Nanobody design against integration host factor from Collinsella

The binder covers a patch of Collinsella integration host factor formed by two helical stretches and adjoining loops, where hydrophobic side chains lie among acidic and basic ones. The structures and binding effects described here are computed predictions, not laboratory observations.

Target sequence: MVTIMTGDERRRALDRALEIRRQRSDIRQHLKTGALGIDGFLELADRNYQAAADMRVEYLIRSMPGYAKKRTQQLMKSLHISAGRRVRGLGHVQREGLIKALGGGCRE

Starting nanobody sequence: QVQLQESGGGLVQAGGSLRLSCAASGNAYLVKSYGWYRQAPGKEREFVAGIRSRRTYYADSVKGRFTISRDNAKNTVYLQMNSLKPEDTAVYYCAAKSLVNSQTYWGQGTQVTVSS

Residues are numbered sequentially along each chain, not by an antibody scheme. At the start, the binder's Y29 in CDR1 rests against target Q23, I27 and Y49 and hydrogen-bonds to target D26. Its R52 in CDR2 forms a salt bridge with target E43, while L99 and V100 in CDR3 supply nonpolar contacts. All mutations are in the binder, and each variant is built on and compared with the incumbent, the best design so far.

1. Is V31I/L99F/V100L predicted to weaken binding? Result: No, it is predicted to strengthen it. F99 keeps the old leucine's contacts with target G40 and L44 and also reaches E43 and R47, plausibly because a ring covers more of that helix. L100 meets target H30, A35 and L36, as valine did. Position 31 loses its backbone hydrogen bond to target R47. No mutation can be credited alone, and all three are carried forward.

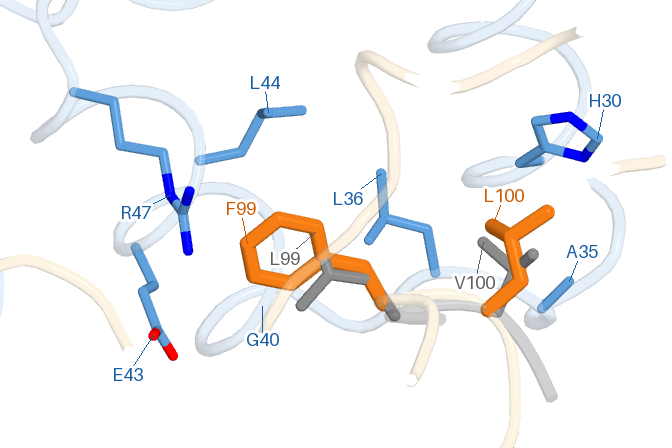
L99F and V100L near target H30, L36, G40 and L44, with old side chains gray, new ones orange and target residues blue. In every panel, a dashed line is a polar contact in that particular model; some don't hold up in repeat predictions, and the text doesn't count them.

2. Is K32R/R54G/F99Y predicted to be worse at binding than the incumbent? Result: Yes, far worse. In the incumbent, the K32 backbone hydrogen-bonds to target R47, F99 lies along the helix carrying target G40 and L44, and R54 makes no lasting contact. The variant cannot be placed reliably, so contacts do not explain why mostly conservative mutations cost so much.

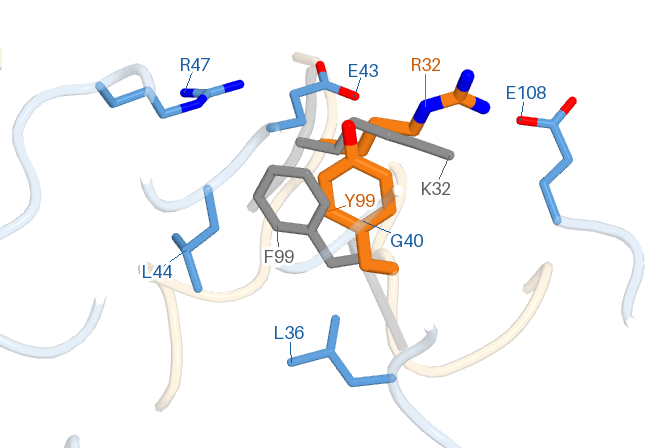
F99Y and K32R laid onto the earlier pose, near target G40, E43, L44 and R47.

3. Up, down or flat: how does Y29W/F99M/L100K affect predicted binding? Result: Sharply down. No trustworthy binding arrangement emerges. Tryptophan lacks the hydroxyl Y29 can offer target D26, methionine removes the ring at 99, and lysine brings a charge to where L100 meets target A35 and L36. Any of these could contribute.

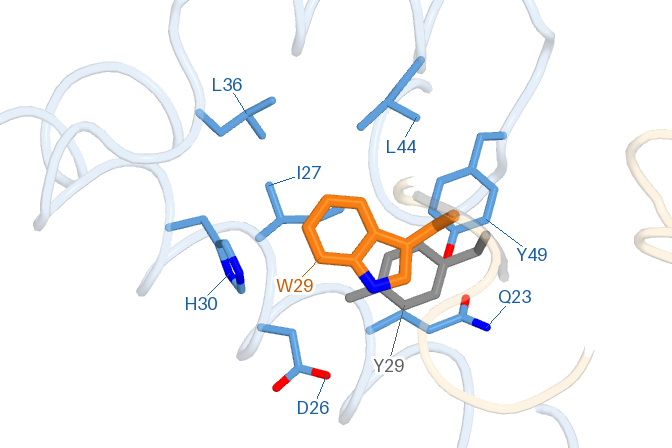
Y29W with target Q23, D26, I27 and Y49.

4. Is Y29I/F99Y/N101G expected to be affinity-enhancing or affinity-reducing? Result: Expected to be enhancing. The binder shifts. I29 gives up target Q23, D26 and I27, but keeps Y49, touches R47 and hydrogen-bonds to it through the backbone. The binder's L30 joins it against target Y49. Y99 adds contact with target L36 and hydrogen bonds to E43 and R47, and G101 makes a backbone hydrogen bond to target H30 where asparagine had no steady partner.

These gains seem to outweigh the loss of K32's bond to target R47 and of L100's contacts with target A35 and L36. F99Y also appeared in variant 2, so its value may depend on context. This variant becomes the incumbent.

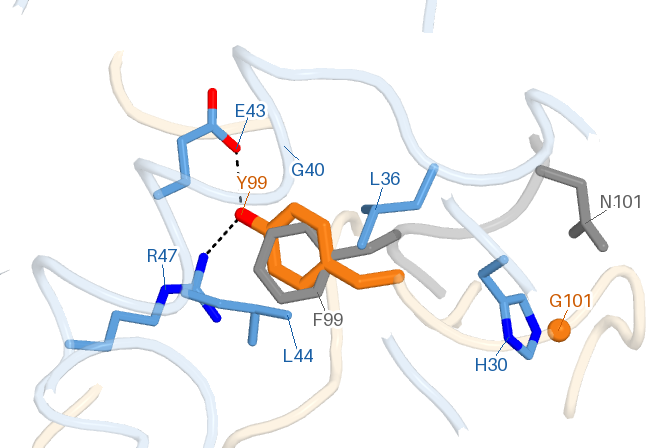
F99Y and N101G with target H30, L36, E43 and R47.

5. True or false: I29N/L30V/S53N/G101A strengthens predicted binding. Result: False; it gets much weaker. The binder's position becomes uncertain. A polar residue at 29 and a shorter one at 30 may thin the nonpolar cover over target Y49. The mutations also fall on S53, which hydrogen-bonds to target E43, and G101, whose backbone bonds to target H30.

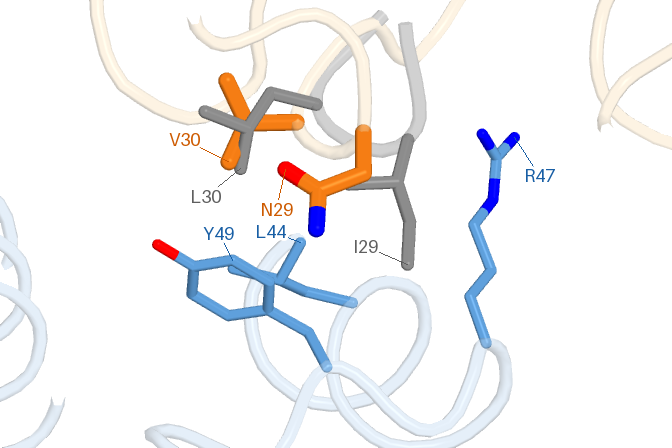
I29N and L30V beside target L44, R47 and Y49.

6. Is I29Y/L30F/R52N predicted to be a weaker or stronger partner for the target? Result: Much weaker, it appears. No dependable complex is modelled. Asparagine cannot reproduce R52's salt bridges to target E43 and E108, and two rings may crowd the space by target Y49. Tyrosine served at 29 earlier, but with different neighbors and in another pose.

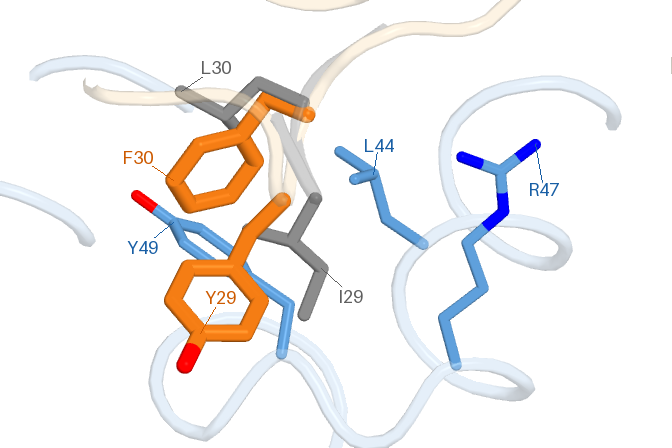
I29Y and L30F laid onto the earlier pose, beside target L44, R47 and Y49.

7. Does I29F/L30W/G101A weaken predicted binding? Result: Yes, it does. The binder shifts, with F29 meeting target Q23, L44 and Y49 but no longer bonding to R47. W30 leaves target Y49 for D26, I27, H30 and L36, and the backbone at 101 trades target H30 for A35. Y99 loses its hydrogen bond to target E43 and its contacts with L36 and R47. The large rings apparently gain surface at the expense of existing anchors.

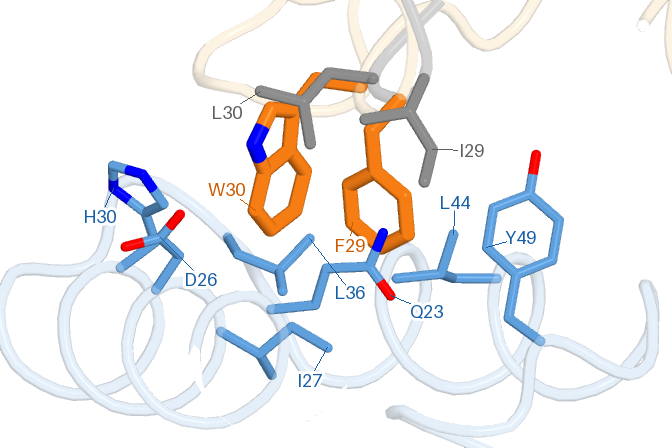
I29F and L30W, with the old binder laid onto the new pose, near target Q23, I27, H30 and Y49.

8. Is I31V/K32R/R54G/K97R predicted to bind worse than the incumbent? Result: No, better. K32 had paired with target E108, whereas R32 forms salt bridges with target D39 and E43. Arginine's broad guanidinium group suits acids one helical turn apart. Position 31, valine again, keeps the backbone bond to target R47 present in the incumbent, and positions 54 and 97 have no steady contact before or after.

R52 loses its bridge to target E43, and Y99 lets go of target R47. R32 is the likeliest source of the gain, though it is not isolated, and K32R and R54G fared poorly in variant 2's different setting. All four mutations are carried forward.

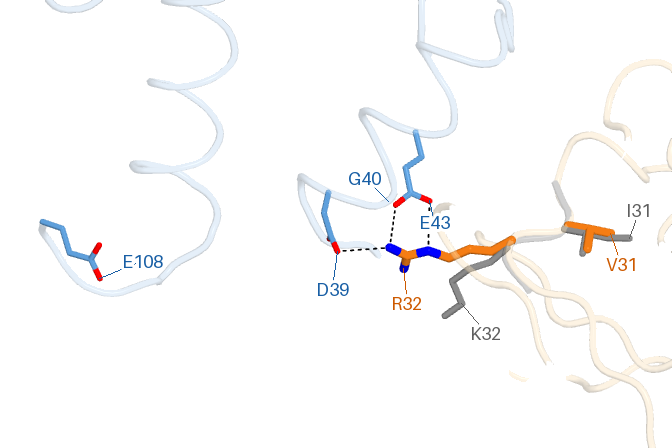
K32R and I31V with target D39, G40, E43 and E108.

9. Up, down or flat: what does A28Y/S53A/Y99F/L100I do to predicted binding? Result: Far down. Hydroxyls disappear from 53 and 99, and so do their hydrogen bonds to target E43. Y28 finds no stable partner, I100 exchanges target I27 for L36, and I29 loses its backbone bond to target R47. New interactions, including a restored bridge from R52 to target E43, do not compensate, which suggests that the hydroxyls matter.

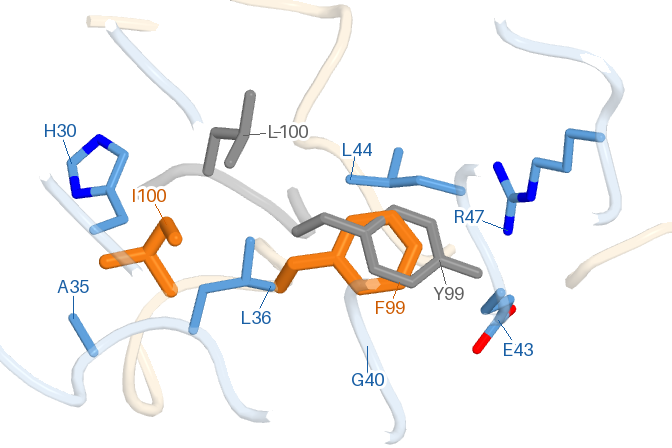
Y99F and L100I with target H30, L36, E43 and R47.

10. Is I29P/R32K/Y99F/Q103G expected to enhance or reduce affinity? Result: Expected to reduce it greatly. The binder sits in a different pose. P29 only grazes target A35 and L36, K32 lies at target H30 instead of D39 and E43, and F99 moves away from target G40 and E43 toward I27, H30 and Y49. Position 103 stays out of contact. Weakening several polar anchors together may be what lets the binder relocate.

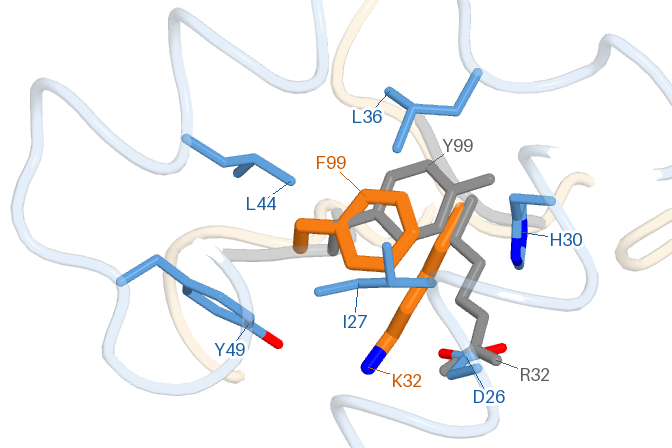
Y99F and R32K, with the old binder laid onto the new pose, near target I27, H30, L36 and Y49.

11. True or false: L30P/V31I/L100F improves predicted binding. Result: False; it falls steeply. The complex cannot be modelled with confidence. Proline removes the leucine lying against target L44 and Y49 and may distort CDR1 beside the backbone bonds to target R47. Phenylalanine may be too bulky where L100 meets target I27 and H30. Isoleucine at 31 was tolerated earlier, making it a less likely cause.

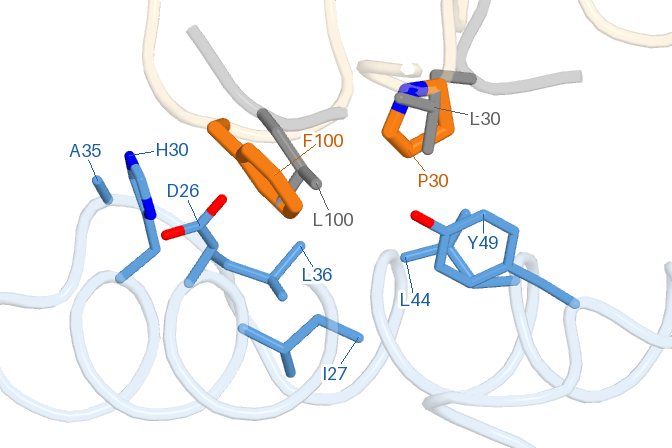
L100F and L30P with target I27, H30, L44 and Y49.

12. Is A28F/R32L/L100P a weaker or stronger partner in the predictions? Result: Far weaker, it appears. L32 cannot form salt bridges with target D39 and E43 and merely brushes L36 and G40. P100 loses target I27 and H30, and F28 makes no lasting contact. As the binder shifts, CDR1 loses its backbone bonds to target R47 and L30 leaves target Y49. New hydrogen bonds, from S53 to target D39 and from Y99 to target H30, seem a poor exchange.

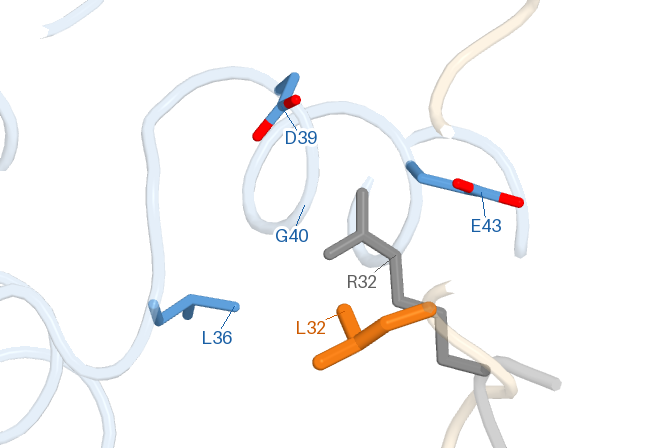
R32L with target L36, D39, G40 and E43.

13. Is I29P/S98L/Y99F/L100I predicted to weaken binding? Result: Yes, severely. There is no reliable placement from which to read new contacts. Proline may constrain the backbone that bonds to target R47, and F99 lacks the hydroxyl for target E43. S98 had no steady partner, while L100 touched target I27 and H30. Y99F recurs from variants 9 and 10, but never alone.

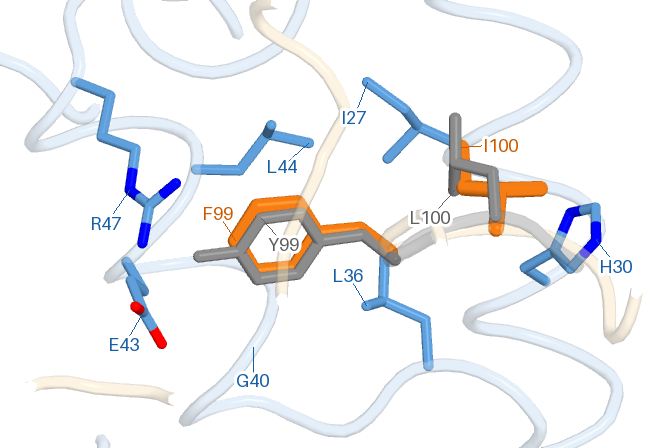
Y99F and L100I with target I27, H30, G40 and E43.

14. Is I29Y/V31I/R32S/Y57E predicted to bind worse than the incumbent? Result: Yes, much worse. How it would sit on the target is unresolved. Serine removes the positive charge facing target D39 and E43, and tyrosine again adds bulk by target Y49. Y57 in CDR2 had no stable contact, so the effect of an acid there is unclear.

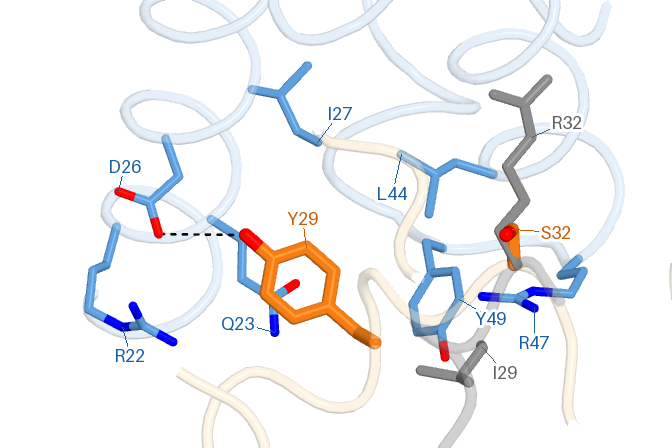
I29Y and R32S with target Q23, D26, R47 and Y49.

15. Up, down or flat: where does I29Q/L30Y/S53K take predicted binding? Result: Down, by a wide margin. Q29 preserves the contacts with target R47 and Y49, but Y30 leaves Y49 for target D26, I27 and H30, hydrogen-bonding to D26. K53 touches target E43 without serine's hydrogen bond. In the shifted pose, R32 loses its bridges to target D39 and E43. That loss probably outweighs R52 regaining target E43 and L100 regaining target A35 and L36.

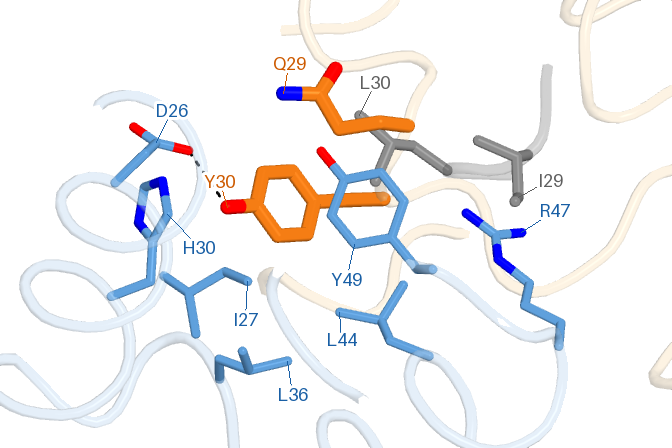
L30Y and I29Q with target D26, H30, R47 and Y49.

16. Is L30V/R32L/Y99R expected to be affinity-enhancing or affinity-reducing? Result: Expected to be strongly reducing. No credible pose is found. Valine shortens the reach toward target L44 and Y49, and leucine removes the charge facing target D39 and E43. Arginine at 99 could in principle pair with target E43, but it replaces a ring suited to target L36, G40 and L44.

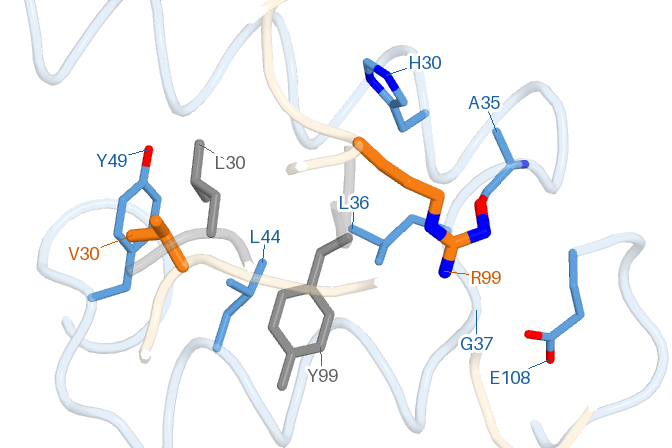
Y99R and L30V with target L36, L44 and Y49.

The best design overall is variant 8, which has a confidently modelled interface and is predicted to bind far better than the start. It carries Y29I/K32R/R54G/K97R/L99Y/V100L/N101G.

Final sequence: QVQLQESGGGLVQAGGSLRLSCAASGNAILVRSYGWYRQAPGKEREFVAGIRSGRTYYADSVKGRFTISRDNAKNTVYLQMNSLKPEDTAVYYCAARSYLGSQTYWGQGTQVTVSS

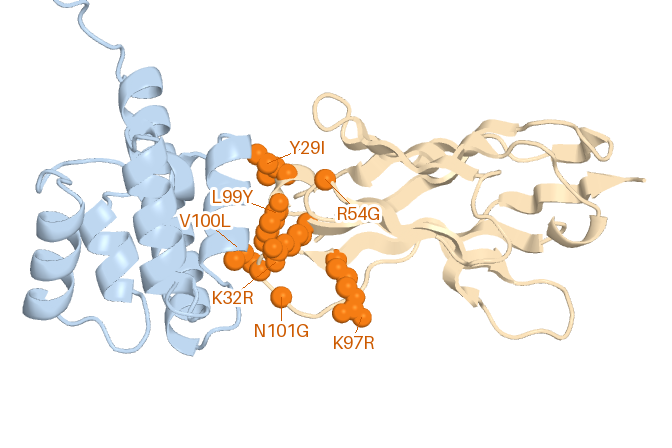
The final complex, with the target pale blue, the binder pale orange and side chains that differ from the start as orange spheres.

The predictions favor a binder that combines nonpolar cover with polar anchors, though every preference is inferred from grouped mutations. On the polar side, they favor arginine at 32 for target D39 and E43, and serine at 53 for a hydrogen bond to E43. Tyrosine suits 99, with its ring over target L36, G40 and L44 and its hydroxyl available to E43.

On the nonpolar side, they favor medium aliphatic residues: I29 against target Y49, L30 against target L44 and Y49, and L100 against target I27 and H30. The backbone at 29 and 31 holds target R47, despite the like charge of the binder's framework R70 nearby.

In this pose, the predictions argue against rings at 29 or 30, proline in the contact loops, an uncharged residue at 32 and loss of the hydroxyls facing target E43. Extra contacts are not expected to help when they displace these anchors.